# Mutations in a minibinder against the Gcv operon activator

Target, the bacterial Gcv operon activator: MSKRLPPLNALRVFDAAARHLSFTKAAEELFVTQAAVSHQIKSLEDFLGLKLFRRRNRSLLLTEEGQSYYLDIKEIFSAINEATRKLQARSAKGALTVSLLPSFAIQWLVPPPLQL

Starting binder: SDRDEIYEAFDELNKNFKGTYRELQIKEAEIIIKFLEKRMAKRGPRISAEELDFLVEEIEDEESDEAFDRAKEAGDIKELIRVLRRMIEILKAR

Here is the predicted structure of the unmutated complex.
């Protein structure tokens, strides 16, 4: 596997742009300028050496390569989210185990700001 | 480069912005206007399509969107600024 990843923020932008088929709506979802969206997409296309989007009568469309890539990217982000949830569940379980100690239980009953 | 400078301005805007999305659109347009004014003052009222290839604006008002595209193809900085200011007025009226 190549050690070079594509621009990771550009993948996030691509996911939104592919889902909306609109750079303006992707920009609104991500709360960034449209210029930032178009720049990130161009950066990703330059990295890949191919086009992911094309225009037809002012409509934005995915190329065949763009459609295939979107399906892969969607699954990758789903896997990232799942890995994050698993880690957060382990951390919460560990914190609960520590809180079974008597001294920690007493400390948790003390309201803020004493816990600052 | 001038292109790097405007992207840095967009990055700063995106990083620090607080407000509505409409206000963000207005600020983006203002950054573009300032870039175009600086470019016009420095090198005159015409700009090549290559210098503008980074400028991909989808303007919700169809008439304004068409005017923007025509001005971009013509390399007419004054007309680009005029259209962007009209877009700002429309956004503020909403």
């Amino acid at each position: 596997m190549s050690k070079r990843l594509p621009p990771l923020n550009a993948l996030r932008v691509f996911d939104a742009a592919a889902r909306h088929l609109s750079f303006t709506k992707a920009a609104e979802e991500l709360f960034v300028t449209q210029a930032a969206v178009s720049h990130q997409i161009k950066s990703l296309e330059d990295f890949l050496g191919l086009k992911l989007f094309r225009r037809r009568n002012r409509s934005l469309l995915l190329t065949e390569e763009g459609q295939s890539y979107y399906l892969d990217i969607k699954e990758i982000f789903s896997a990232i989210n799942e890995a994050t949830r698993k880690l957060q569940a382990r951390s919460a379980k560990g914190a609960l185990t520590v809180s079974l100690l008597p001294s920690f239980a007493i400390q948790w009953l003390v309201p803020p700001p004493l816990q600052l | 480069s001038d292109r790097d400078e405007i992207y840095e301005a967009f990055d700063e805007l995106n990083k620090n912005f607080k407000g509505t999305y409409r206000e963000l659109q207005i600020k983006e347009a203002e950054i573009i206007i300032k870039f175009l004014e600086k470019r016009m003052a420095k090198r005159g009222p015409r700009i090549s399509a290559e210098e503008l290839d980074f400028l991909v604006e989808e303007i919700e008002d169809e008439e304004s969107d068409e005017a923007f595209d025509r001005a971009k193809e013509a390399g007419d900085i004054k007309e680009l600024i005029r259209v962007l200011r009209r877009m700002i007025e429309i956004l503020k009226a909403r």

All structures and binding effects described here were computed rather than measured.

## Design 1: I6F

Binder Ile6, in helix 1, had no stable contact with the target. With I6F in place, the binder was predicted to bind about as before. Phe6 also found no lasting partner, which probably explained the result, and the starting design was kept.

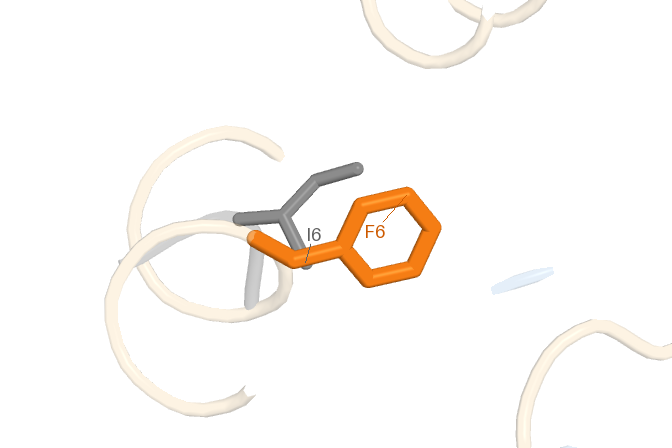
I6F, with the old side chain gray and the new one orange; target residues, blue in other close-ups, are too distant to appear. Only one of the repeated predictions is pictured each time, with dashes for its possible hydrogen bonds; only those that persist from model to model count as bonds in the text.

## Design 2: Y21V and E28Y

In binder helix 2, Tyr21 lay against target Ala27, Glu28 and Phe31. The binder's own Glu28 touched target Thr33 and hydrogen-bonded to the backbone of Gln34 and Ala35. Y21V with E28Y gave a much worse predicted binder, which could not be placed reliably on the target. Losing either the ring or the carboxylate could have been responsible.

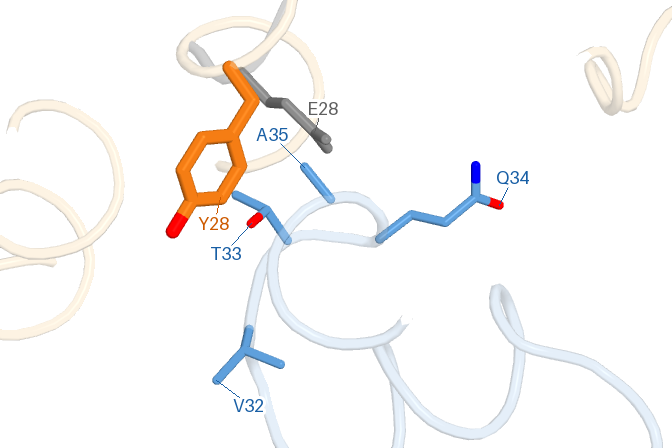
E28Y laid onto the earlier pose, beside target Val32, Thr33, Gln34 and Ala35.

## Design 3: Y21W and E28M

Y21W enlarged the binder ring beside target Phe31, and E28M replaced the carboxylate bonded to the target backbone. The variant was predicted to lose much of its affinity. No dependable complex emerged, possibly because methionine cannot reproduce a carboxylate's hydrogen bonds.

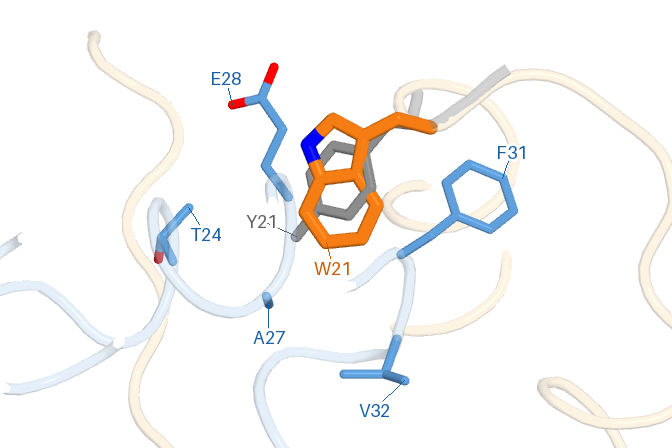
Y21W with target Thr24, Ala27, Glu28, Phe31 and Val32.

## Design 4: Y21M

Y21M alone replaced the ring that met target Ala27, Glu28 and Phe31. Modelled binding stayed about the same, and the mutation was not kept. Met21 still touched target Glu28 and Phe31, while binder Gln25 gained a hydrogen bond to that glutamate. A flexible hydrophobic chain apparently could stand in for the ring.

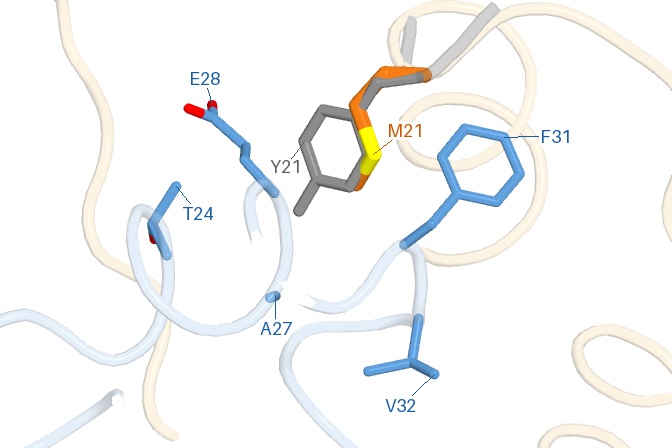
Y21M near target Ala27, Glu28 and Phe31.

## Design 5: G19E

G19E added a charged side chain at a binder loop position that only grazed target Phe31. The prediction was a far worse binder, with no well-defined placement. So small a contact did not explain the loss. Glycine can adopt backbone angles that other residues resist, and the loop may have needed them.

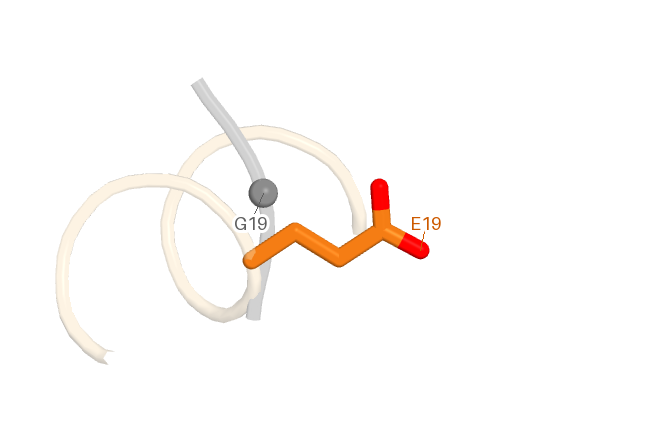
G19E laid onto the earlier pose, with no target residue near enough to draw.

## Design 6: G19L and Y21H

G19L and Y21H changed the same glycine and the nearby tyrosine, both neighbors of target Phe31. Computed affinity fell sharply, and the binding arrangement became uncertain. This fitted a need for glycine in the loop, although histidine could also have contributed.

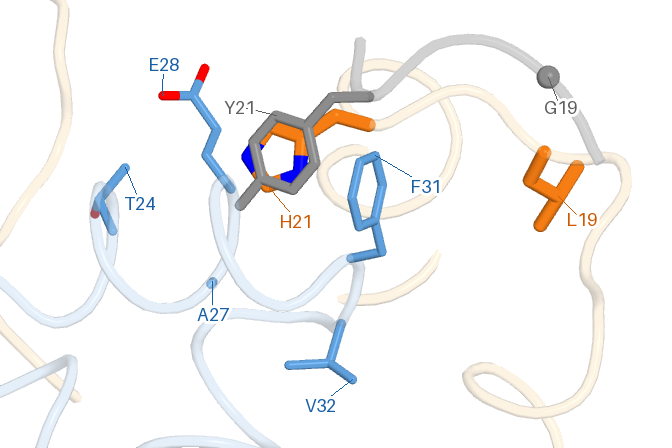
Y21H and G19L with target Ala27, Glu28 and Phe31.

## Design 7: N14D and Y21K

Binder Asn14, in helix 1, touched target Val32 and hydrogen-bonded to both the backbone and side chain of Thr33. Once N14D was combined with Y21K, beside target Phe31, the binder was expected to bind far more loosely. Its contacts could not be assigned. Aspartate lacks asparagine's hydrogen-bond donor, and lysine brought charge to a partly hydrophobic patch, so either might have hurt.

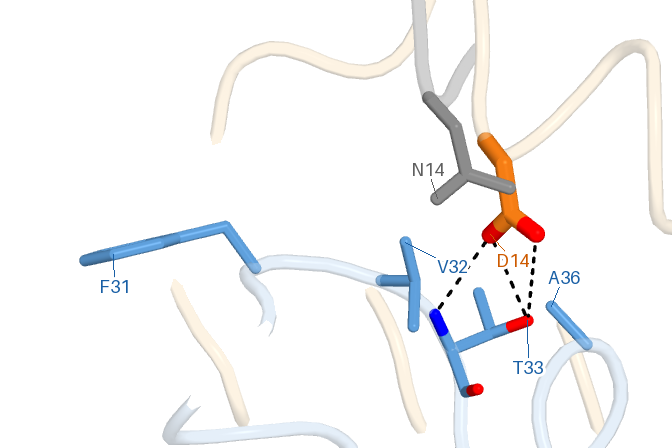
N14D with target Phe31, Val32, Thr33 and Ala36.

## Design 8: Y21W and E58Q

Binder loop residue Glu58 hydrogen-bonded to target Thr24 and formed a salt bridge with Arg55, while its backbone bonded to target Gln34. Pairing E58Q with Y21W produced a much poorer predicted binder. No trustworthy complex was obtained, leaving the lost charge and the bulkier ring as possible causes.

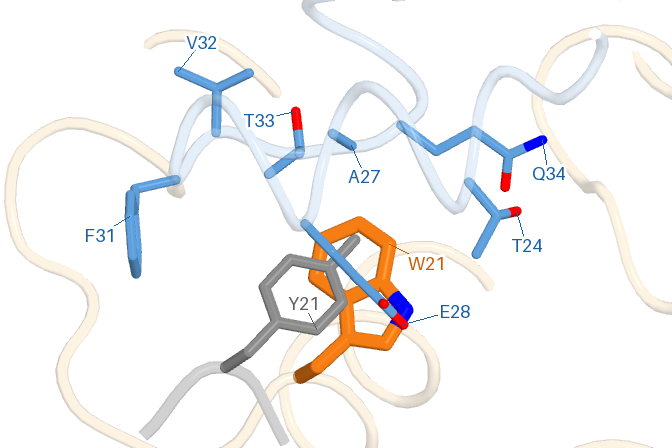
Y21W with target residues including Ala27, Glu28 and Phe31.

## Design 9: Y21R and E58D

Y21R put a positive charge beside target Phe31, and E58D shortened the acid that reached target Thr24 and Arg55. A large loss of affinity was predicted, and the binder had no clear position. Aspartate may have fallen short of its partners, or arginine may have suited the patch poorly.

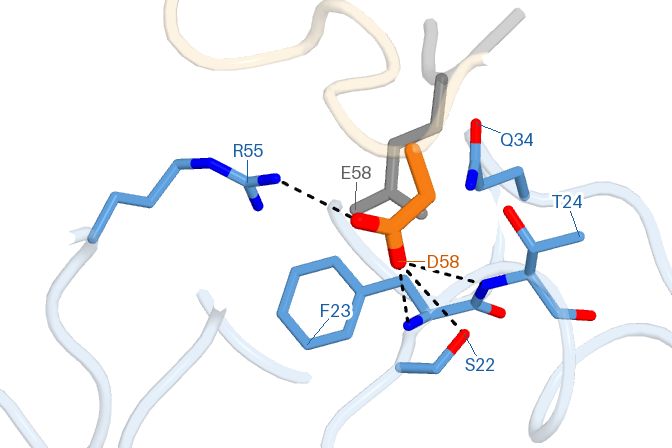
E58D with target Ser22, Phe23, Thr24, Gln34 and Arg55.

## Design 10: E28T and E58Q

E28T and E58Q neutralized two binder glutamates that both contacted target Gln34. With these mutations, modelled binding was much looser and its geometry unresolved. Threonine was probably too short to reach the target backbone, though its effect was not separated from that of E58Q.

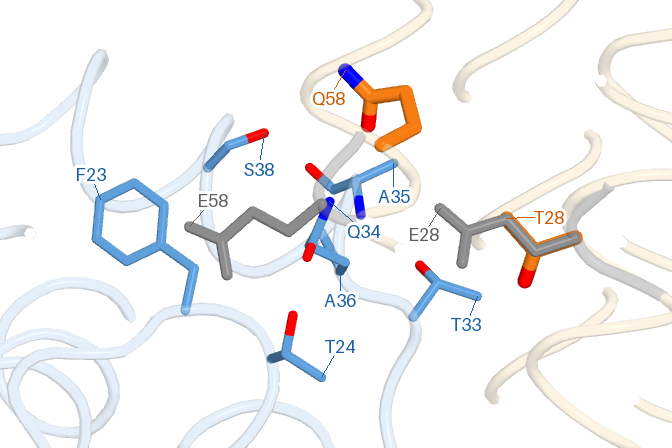
E58Q and E28T laid onto the earlier pose, near target Thr24, Thr33, Gln34 and Ala35.

## Design 11: F17S and E28L

Binder loop residue Phe17 rested on target Phe31, and binder Glu28 held the target backbone. F17S with E28L was computed to be a far worse binder. No reliable arrangement was found. The pair removed both an aromatic contact and a hydrogen-bond acceptor, and either loss may have mattered.

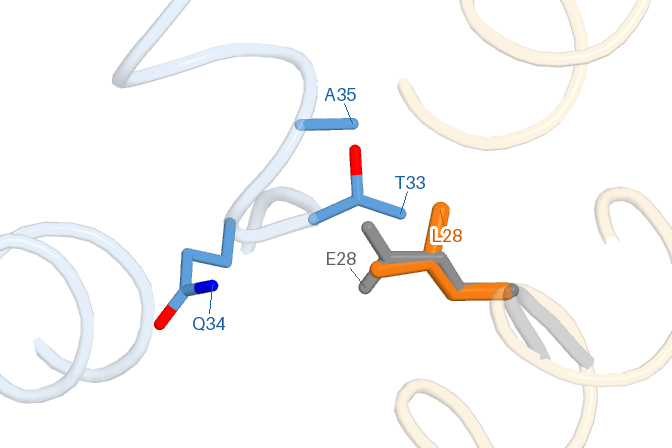
E28L laid onto the earlier pose, beside target Thr33, Gln34 and Ala35.

## Design 12: N14F and Y21W

N14F replaced the binder amide bonded to target Thr33, while Y21W enlarged the ring against target Phe31. The variant was predicted to lose affinity. Its placement was uncertain, perhaps because phenylalanine could not supply the amide's hydrogen bonds. The starting sequence remained the best design so far.

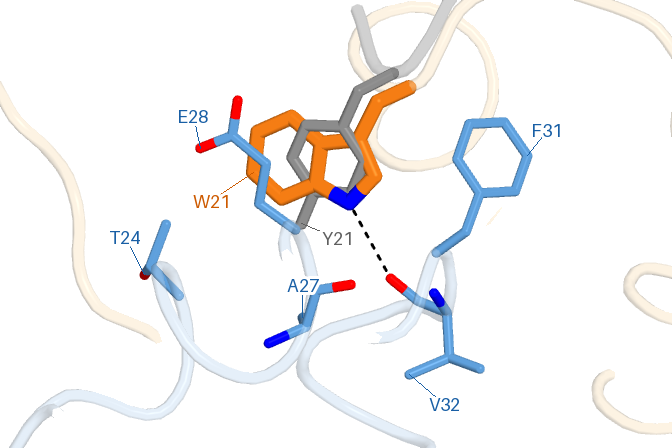
Y21W beside target Thr24, Ala27, Glu28, Phe31 and Val32.

## Design 13: Y7V and E57Y

Binder Tyr7, in helix 1, lay against target His39, whereas binder loop residue Glu57 only brushed target Gln34. Once Y7V and E57Y were introduced, the binder was predicted to bind much more tightly, making this the best design so far.

Val7 had no lasting target contact, but Tyr57 packed against target Gln34. Binder Glu58 gained a salt bridge to target Arg58 and lost its hydrogen bond to target Thr24. The new ring plausibly covered more target surface, although this pair alone could not assign credit.

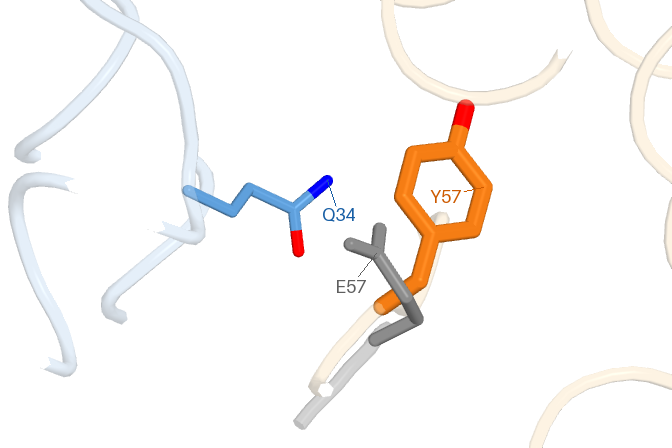
E57Y beside target Gln34.

## Design 14: V7Y

V7Y returned tyrosine to a position where valine had made no steady contact. The result was a better predicted binder and was carried forward. Tyr7 again met target His39, probably because its ring reached farther than valine. Only E57Y now differed from the start, so the preceding gain could be traced to that mutation.

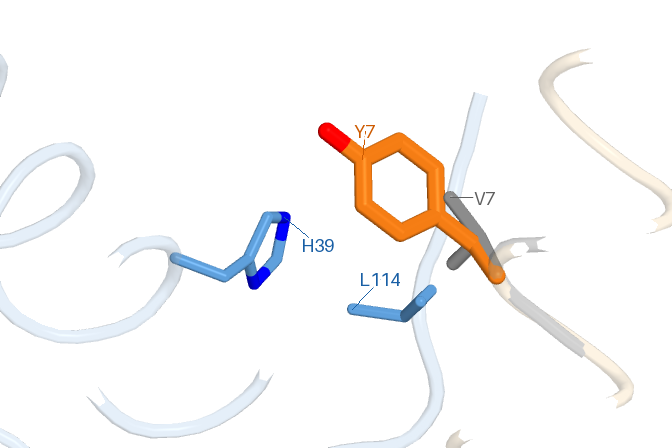
V7Y with target His39 and Leu114, the old binder laid onto the new pose.

## Design 15: F10I

F10I replaced a ring in binder helix 1 that touched target Ala35. Predicted affinity fell relative to the best design so far, and the variant was set aside. Ile10 touched target Ala35 and Ala36, so the contacts gave no obvious explanation. The smaller side chain may have filled the space less completely.

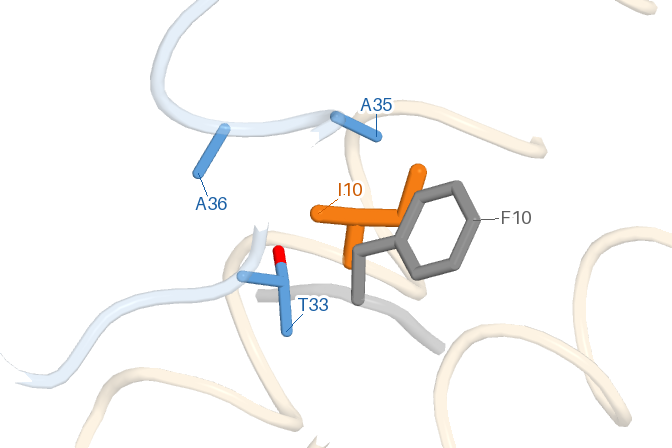
F10I with target Thr33, Ala35 and Ala36.

## Design 16: N14T and L24W

Binder Asn14 bonded to target Thr33, and binder Leu24, in helix 2, lay against target Phe31 and Val32. With N14T and L24W, binding was expected to be far looser. The complex could not be modelled with confidence. Threonine may have missed the hydrogen bonds, or tryptophan may have crowded the interface.

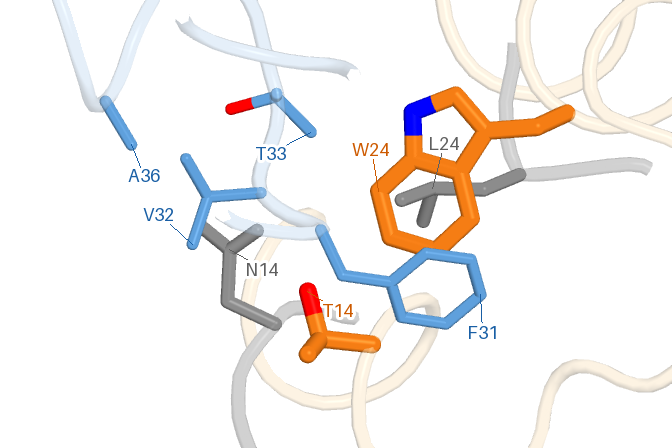
L24W and N14T with target Phe31, Val32, Thr33 and Ala36.

## Design 17: I6F and F10I

I6F and F10I swapped two binder residues a helical turn apart: Ile6, which had no steady target partner, and Phe10, which touched target Ala35. The combination was predicted to be a better binder and was kept.

Phe6 now reached target Ala35, and Ile10 touched Thr33 and Ala35. Binder Tyr21 also gained a hydrogen bond to the backbone of target Val32, as it had with F10I alone. Since I6F had been neutral in the starting design and F10I unfavorable in design 15, the mutations appeared to depend on each other. The smaller Ile10 perhaps made room for the ring at position 6.

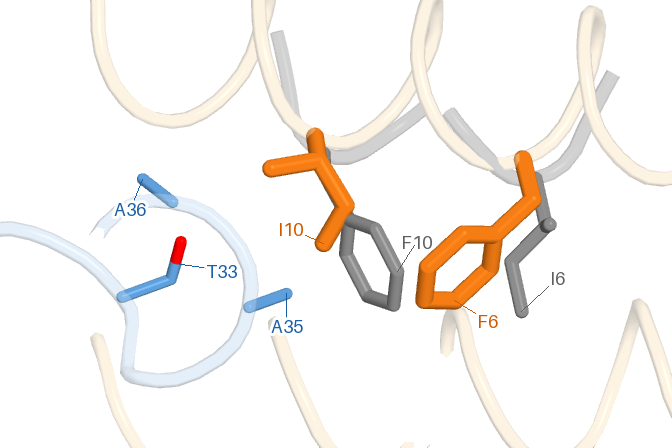
F10I and I6F with target Thr33, Ala35 and Ala36.

## What the target wants from a binder

Design 17, carrying I6F, F10I and E57Y, was the best overall, with far better predicted binding than the start.

Final binder: SDRDEFYEAIDELNKNFKGTYRELQIKEAEIIIKFLEKRMAKRGPRISAEELDFLVYEIEDEESDEAFDRAKEAGDIKELIRVLRRMIEILKAR

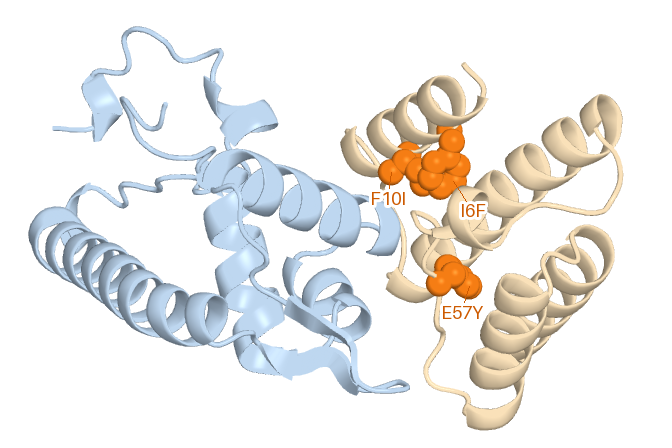
The final complex, with the target pale blue, the binder pale orange and the side chains changed from the start as orange spheres.

The predictions favored polar anchors surrounded by hydrophobic packing. At the center, the amide of binder Asn14 bonded to target Thr33, and the carboxylate of binder Glu28 to the backbone of target Gln34 and Ala35. Around them, binder Leu13, Phe17, Tyr21 and Leu24 covered target Phe31 through Thr33, with methionine tolerated at position 21. Binder Glu58 and Asp69 supplied acidic partners for target Thr24 and Arg58, respectively.

Also favored were binder Tyr7 against target His39, and the Phe6 and Ile10 pair over target Ala35. Tyrosine was strongly preferred to glutamate at binder position 57, although it made no steady target contact in the final model and its benefit remained partly unexplained.

The predictions argued against replacing binder Gly19, shrinking Tyr7 to valine, or introducing Ile10 without Phe6. Every design that altered binder Asn14, Phe17, Leu24, Glu28 or Glu58 also fared worse. Each of those carried a second mutation, so keeping these residues was the cautious reading rather than a proven requirement.